User: The target is a bacterial hypoxanthine phosphoribosyltransferase, an enzyme of purine salvage. What is its site like, and how does my 77-residue minibinder meet it?

Target sequence: MTMTNLSLKPYITEEQIQQKVKELGATLSKKYKNEKVVAICVLKGSFMFYSDLVRNIEADITCEFFGVASYHGGTSSSGEVKVTLDLAGPVENCHVILVEDIVDTGLTMNYLKNAIQSRKPKSLTTVALLEKPDALKVKCDIDHVGFKIANDFVVGYGLDYQGYYRNLPYIAQVQNFQ

Starting binder: NSERTLRFALRLEFLYAMNGDGNEDFERMLDELAEKFSEYLQGDGSEEDEKMMEEMEEELDEIYREMEEYRRRKRQQ

Structure prediction before any mutation:
């Protein structure tokens, strides 16, 4: 049974995304003028946003990647999660930008903020392309948010459903779940 | 450890998604667990914190089993 026949409604266009990325890049460039910065991509969902964002930041950027394999809605009751890629180097006394694709409950973002802070960076700035403010379950401060959206399920521009649709150049609302 | 903690966060997010616009009892139980997790993140990794994580994991597993049973019963109606 294929799950590739979702009904999708374009929601945030490629042009809107690219304009926002330029704005965020300019803001971060001003903040990190003449600084060295470690920018962390939270794989897999952030990869498209991250790629565009870091190319718009005028600072001395080191690219780092944090990868997690997670199990959602599967047959295992344990919900097994493994870190598949940890940072290659230390972030102690570094300026750090943590880049996420979407924050909805705040649980994962708060974990990531805590994990990075425990490594004693010089500073930590959090950036999310999307936030669902009505879905927040815990207090979660995000320094820069691209778009605040309703609780609709979205795919595209790195965001997936069962691994599909990440490659769309825009963000779409899913109209049906079959 | 950090993998264990990340796993808990992701499993809890999954249970929220599983509950959708759903059951208020499950929402309340999940909200209480989210508060405990927030407190856990502020800890220092002591023996008390390890005990707290074990208790949170047991509670999460119990909520998951109850949600699965609830969904199973609804499918048979």
């Amino acid at each position: 049974m294929t799950m590739t026949n979702l009904s999708l409604k374009p929601y945030i266009t490629e042009e809107q995304i690219q304009q926002k990325v330029k704005e965020l890049g300019a803001t971060l460039s001003k903040k990190y003028k003449n600084e060295k910065v470690v920018a962390i991509c939270v794989l897999k969902g952030s990869f498209m946003f991250y790629s565009d964002l870091v190319r718009n930041i005028e600072a001395d950027i080191t690219c780092e990647f944090f990868g997690v394999a997670s199990y959602h809605g599967g047959t295992s009751s344990s919900g097994e999660v493994k870190v598949t890629l940890d940072l290659a180097g230390p972030v102690e006394n570094c300026h750090v930008i943590l880049v996420e694709d979407i924050v909805d409950t705040g649980l994962t973002m708060n974990y990531l903020k805590n994990a990075i802070q425990s490594r004693k960076p010089k500073s930590l700035t959090t950036v999310a392309l999307l936030e669902k403010p009505d879905a927040l379950k815990v207090k979660c401060d995000i320094d820069h948010v691209g778009f605040k959206i309703a609780n609709d399920f979205v795919v595209g521009y790195g965001l997936d459903y069962q691994g599909y649709y990440r490659n769309l150049p825009y963000i779409a609302q899913v109209q049906n779940f079959q | 450890n950090s993998e264990r903690t990340l796993r808990f966060a992701l499993r809890l997010e999954f249970l929220y998604a599983m509950n959708g616009d759903g059951n208020e009892d499950f929402e309340r139980m999940l909200d209480e667990l989210a508060e405990k997790f927030s407190e856990y993140l502020q800890g220092d990794g002591s023996e008390e914190d390890e005990k707290m994580m074990e208790e949170m994991e047991e509670e999460l597993d119990e909520i998951y089993r109850e949600m699965e049973e609830y969904r199973r019963r609804k499918r048979q109606q």

Advisor: The site spans a target helix bearing Leu107, Thr108 and Tyr111, strands bearing Val68, Val81 and Val83, and loops around Ser78, Asp104 and Lys137. The first of the binder's three helices makes most of the contacts. The structures are computed, so every effect on binding is a prediction rather than a measurement.

User: Each step alters the incumbent, the best binder so far, and is compared with it. What does Tyr16Gln do?

Advisor: Tyr16, in the binder's first helix, rests against target Leu107 and Lys137. The substitution is predicted to be damaging, so the starting design stays. The variant cannot be placed reliably on the target; glutamine may lack the broad packing surface of the ring.

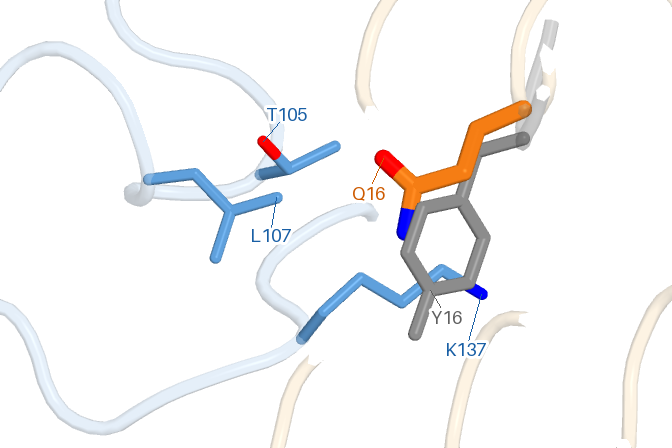
Tyr16Gln, with the old side chain in gray, the new one in orange, and target Thr105, Leu107 and Lys137 in blue. Here and below, any dashes link polar atoms that lie close in one sampled model; some don't hold up in repeat predictions, and the text doesn't count them.

User: And its neighbor, Ala17Lys?

Advisor: Ala17 has no lasting contact with the target. The variant is predicted to bind better and becomes the incumbent. Lys17 just grazes target Asp104, and binder Phe14 gains contact with target Ser76. The positive charge may ease repulsion between Asp104 and the binder's nearby Glu13.

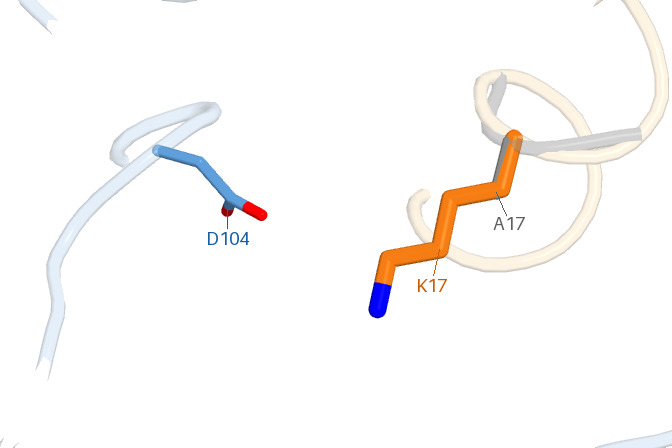
Ala17Lys beside target Asp104.

User: What about Ala9Leu?

Advisor: Ala9, in the first helix, touches target Leu107. Leucine is predicted to be tolerated, with no clear gain, and is not kept. It reaches target Leu107, Thr108 and Tyr111, and binder Asp31 gains a salt bridge to target Lys137, but binder Glu3 loses its hold on target Val83. These and other shifts may cancel out.

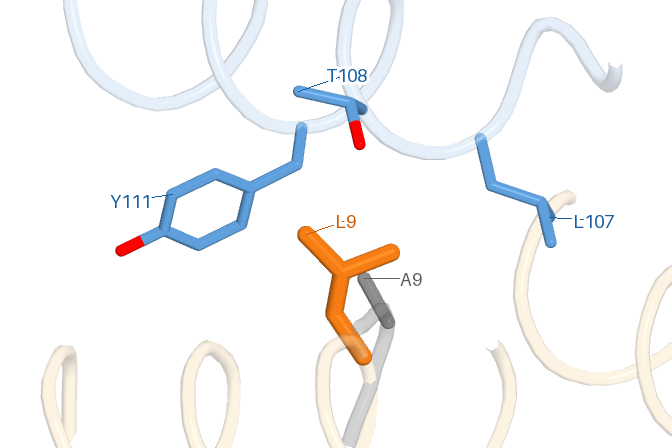
Ala9Leu with target Leu107, Thr108 and Tyr111.

User: How does Leu6Met fare?

Advisor: Leu6, also in the first helix, sits in a hydrophobic patch formed by target Phe66, Val68 and Tyr111. The variant scores below the incumbent. Methionine keeps those partners and adds target Thr108 and Leu112, while binder Ala9 loses target Leu107. The longer, more flexible chain probably fits less well despite touching more.

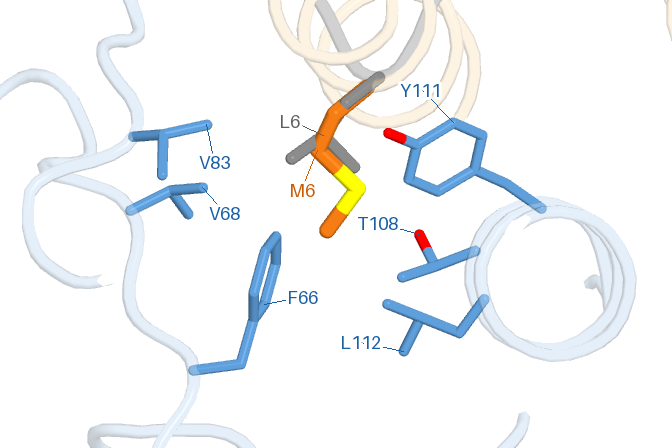
Leu6Met among target Phe66, Val68, Val83, Thr108, Tyr111 and Leu112.

User: And Leu6Val?

Advisor: This replaces the same leucine against target Phe66, Val68 and Tyr111. It is predicted to bind far worse, and no dependable bound arrangement emerges. Valine is shorter and less suited to helices, so hydrophobic character alone seems insufficient.

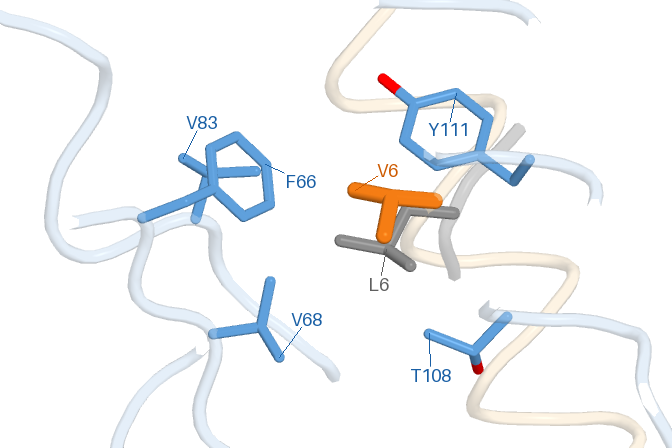
Leu6Val with target Phe66, Val68, Val83, Thr108 and Tyr111.

User: What happens with Tyr16Arg?

Advisor: The ring that began against target Leu107 and Lys137 becomes a long, positive side chain. The variant scores far below the incumbent, and its placement is uncertain. Like glutamine, arginine gives up the aromatic ring, and it may also repel Lys137.

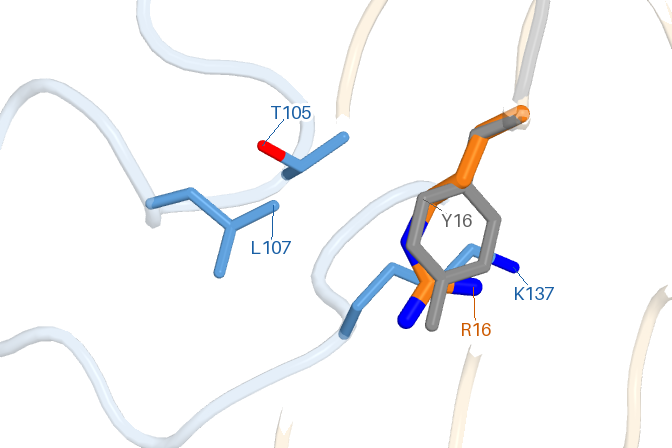
Tyr16Arg laid onto the earlier design's pose, with target Thr105, Leu107 and Lys137.

User: The next step combines Arg7Pro and Tyr64Ala. What is predicted?

Advisor: Arg7, in the first helix, lies against target Val81; Tyr64, in the third, touches and hydrogen-bonds to target Ser77. The pair is predicted to be damaging and is dropped. Pro7 only brushes Val81 and Ala64 has no stable partner, while binder Glu3 and Phe14 lose target Val83 and Thr75, respectively. Proline may distort the helix, or the missing tyrosine may matter; this step cannot separate them.

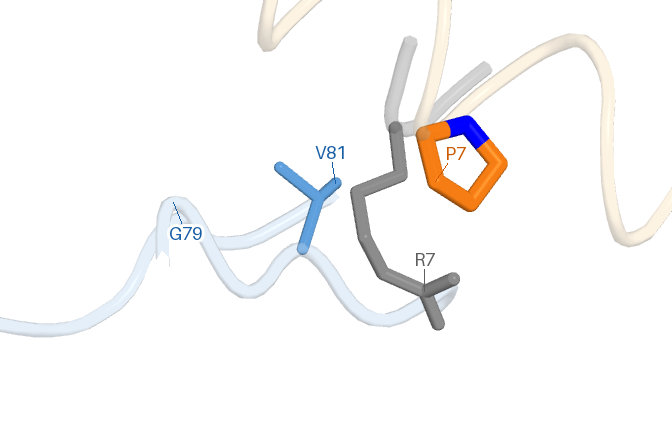
Arg7Pro near target Gly79 and Val81.

User: What does Leu6Ser do?

Advisor: It puts a small polar residue where leucine meets the target's hydrophobic patch around Val68 and Tyr111. Predicted binding is far worse, with no trustworthy placement. Serine presumably leaves that nonpolar surface unfilled.

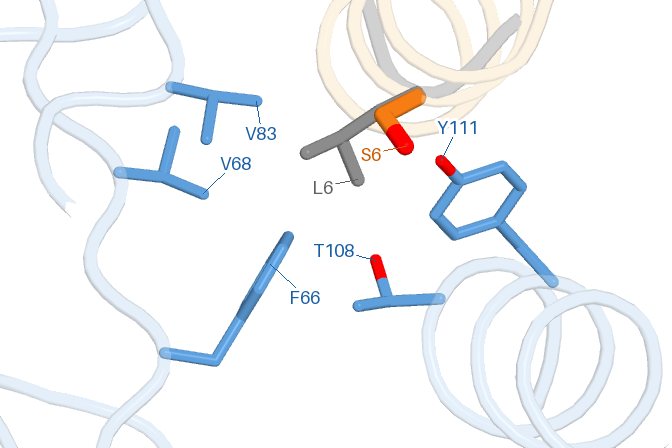
Leu6Ser superimposed on the earlier design's pose, with target Phe66, Val68, Val83, Thr108 and Tyr111.

User: And Leu12Asn?

Advisor: Leu12, in the first helix, leans on target Leu107. The variant scores about level with the incumbent, which stays. Asparagine still touches Leu107, suggesting that this contact does not demand a hydrophobic side chain.

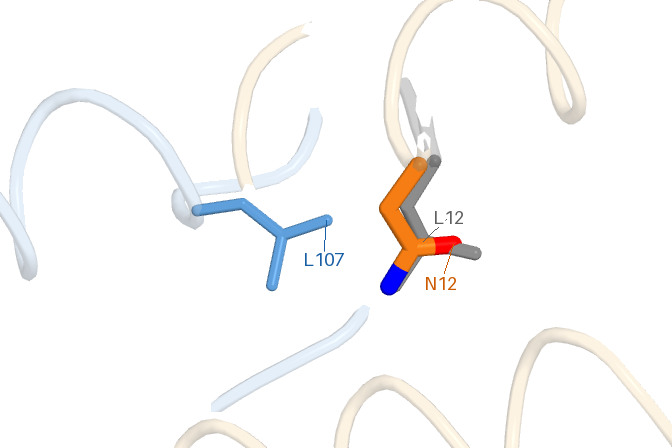
Leu12Asn next to target Leu107.

User: How about Glu27Arg?

Advisor: Glu27, in the second helix, forms a salt bridge with target Lys137. The variant is predicted to bind worse, so glutamate remains. Its contacts cannot be assigned with confidence, but reversing the charge likely turns attraction into repulsion.

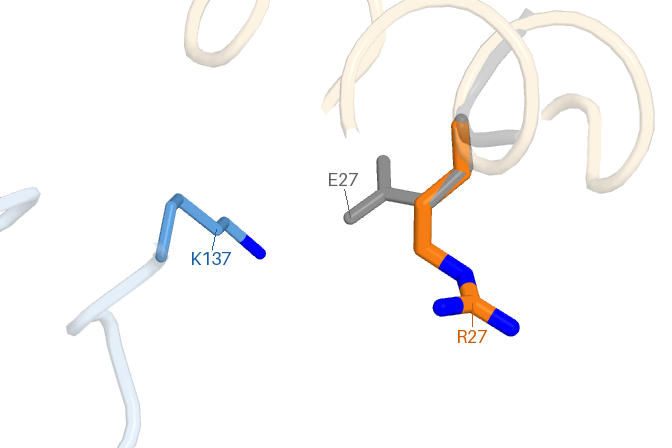
Glu27Arg with target Lys137.

User: What about Ser38Asp together with Glu50Gln?

Advisor: Ser38, in the second helix, lightly touches target Val138; Glu50, in the third, has no steady partner on the target. The pair is predicted to be advantageous, and both carry forward. Asp38 hydrogen-bonds to target Asn110 and settles against Val138, while Gln50 remains unengaged. The new bond is a plausible cause, but neither substitution is tested alone.

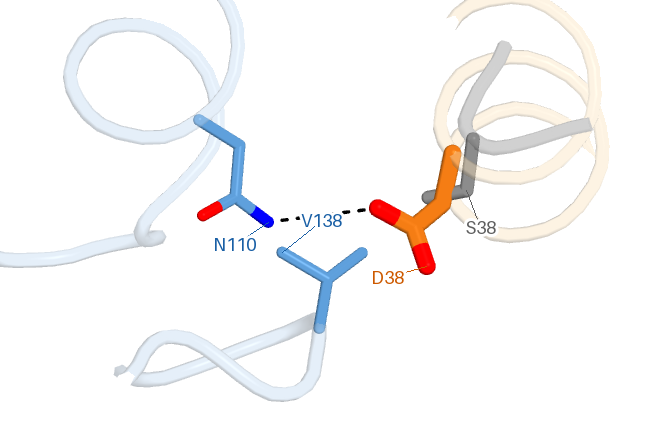
Ser38Asp with target Asn110 and Val138.

User: What comes of Leu10Lys?

Advisor: Leu10, in the first helix, contacts target Val81. This variant scores above the incumbent and replaces it. Lys10 keeps that contact, and binder Arg11 picks up target Ser76. Lysine's hydrocarbon stem may stand in for leucine while its charged tip stays in water.

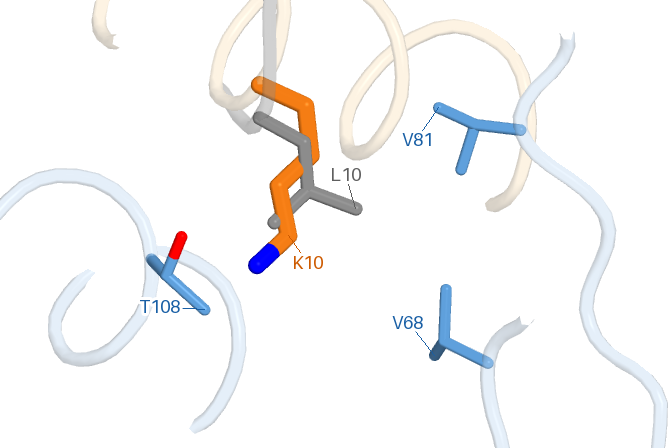
Leu10Lys with target Val68, Val81 and Thr108.

User: And Met29Arg?

Advisor: Met29, in the second helix, makes no persistent target contact. The variant is predicted to bind better and is the new incumbent. Arg29 makes none either, and binder Arg11 and Tyr16 lose target Ser76 and Leu107, respectively. The contacts do not explain the gain.

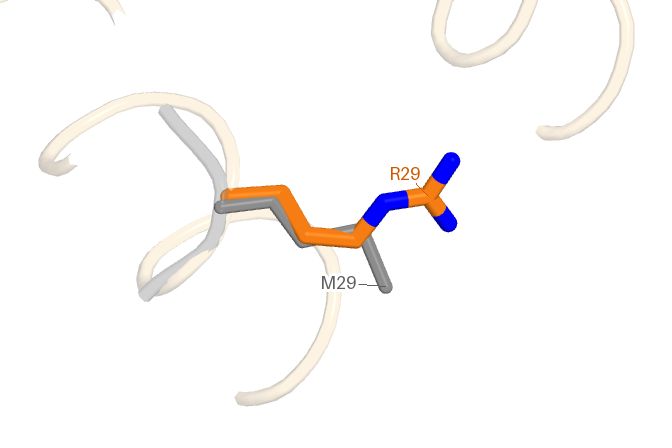
Met29Arg, with no target residue close enough to draw.

User: What does Glu68Lys do?

Advisor: Glu68, in the third helix, has no regular target partner. The substitution is predicted to be tolerated, leaving the incumbent unchanged. Lys68 skims target Thr75 and binder Ser2 gains a hydrogen bond to target Tyr111, apparently to little effect.

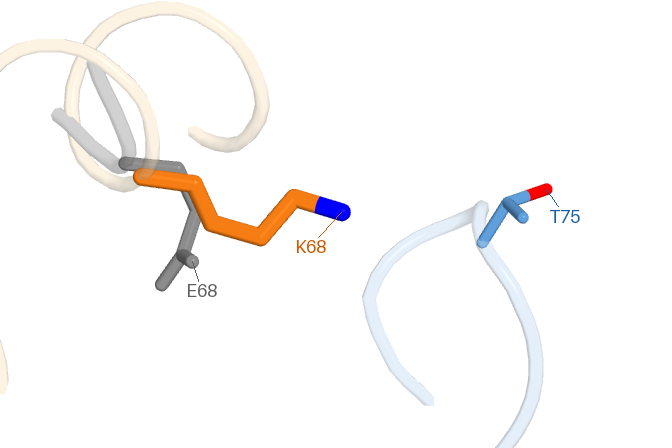
Glu68Lys near target Thr75.

User: And Arg71Lys?

Advisor: Arg71, further along that helix, also lacks a steady target contact. The variant scores about the same and is not adopted. Lysine preserves the charge and finds no partner, which probably explains the similarity.

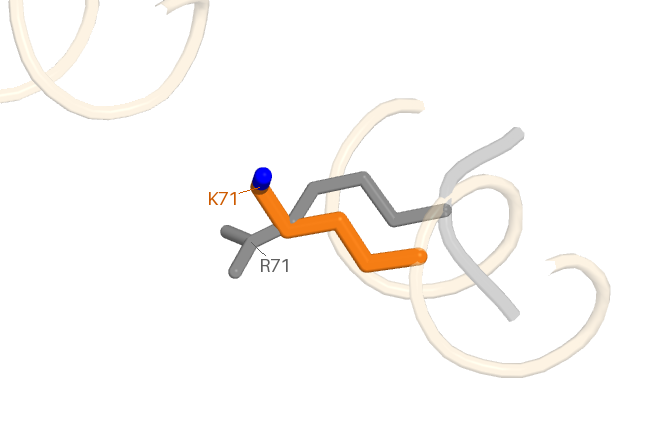
Arg71Lys, with no target residue within drawing range.

User: How does Leu30Met fare?

Advisor: Leu30, in the second helix, does not consistently touch the target. Predicted binding is essentially unchanged, and leucine stays. Methionine adds no contact and likely serves as a similar hydrophobic residue within the binder.

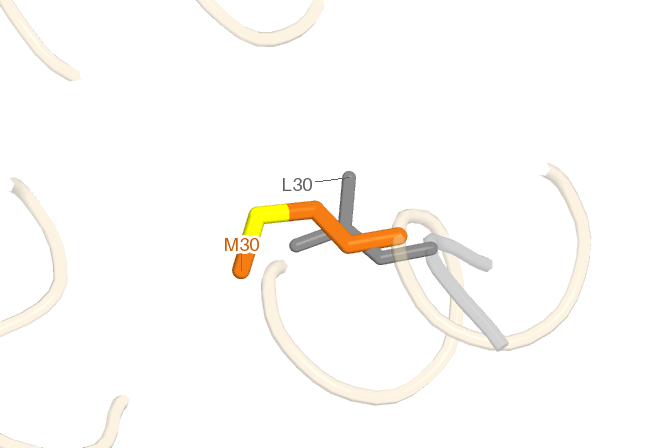
Leu30Met, with no target residue near enough to show.

User: What about Leu6Trp?

Advisor: In the incumbent, Leu6 nestles against target Val68, Val81 and Tyr111. Tryptophan is predicted to be severely damaging. It touches target Phe66, Val68, Thr108, Tyr111 and Leu112, and binder Ser2 and Phe37 gain contacts with Tyr111. Those additions do not account for the drop, but the bulky ring may strain a fit that suits leucine's size and shape.

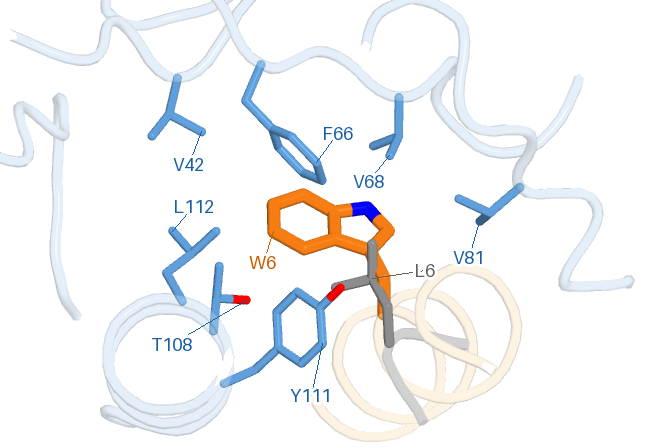
Leu6Trp among target Val42, Phe66, Val68, Val81, Thr108, Tyr111 and Leu112.

User: Which design is best overall?

Advisor: The one carrying Leu10Lys, Ala17Lys, Met29Arg, Ser38Asp and Glu50Gln. It is predicted to bind far better than the start, with a confidently modeled interface.

Final binder: NSERTLRFAKRLEFLYKMNGDGNEDFERRLDELAEKFDEYLQGDGSEEDQKMMEEMEEELDEIYREMEEYRRRKRQQ

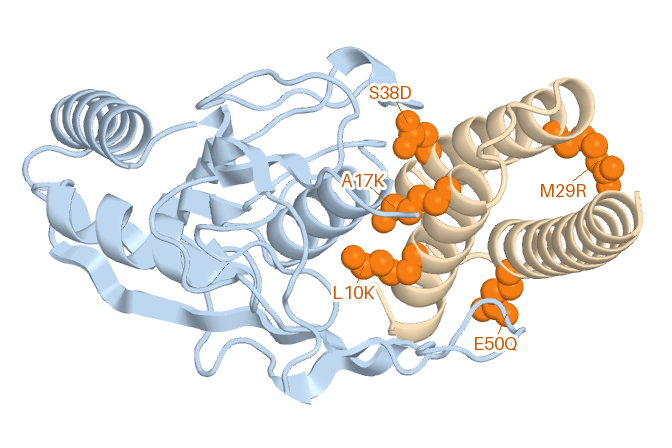
The final complex, with the target in pale blue, the binder in pale orange, and side chains that differ from the start as orange spheres.

User: So what does this target want from a binder?

Advisor: The predictions favor leucine at binder position 6, against target Val68, Val81 and Tyr111; smaller, more flexible and bulkier replacements all score below it. Beside target Lys137, they favor the ring of binder Tyr16 and the negative charge of Glu27.

They also favor lysine at binder position 17, near target Asp104, lysine at 10, over target Val81, and arginine at 29, for unclear reasons. Binder Asp38, bonded to target Asn110, is favored jointly with Gln50. Positions 9, 12, 30, 68 and 71 each tolerate the one alternative tried.

The modeled interface also includes hydrogen bonds from binder Glu13 to target Thr105 and Thr108, and packing of binder Phe37 and Leu41 along the target helix, though no step tests these. The predictions argue against replacing Leu6 or Tyr16, putting arginine beside target Lys137, or combining proline at 7 with alanine at 64.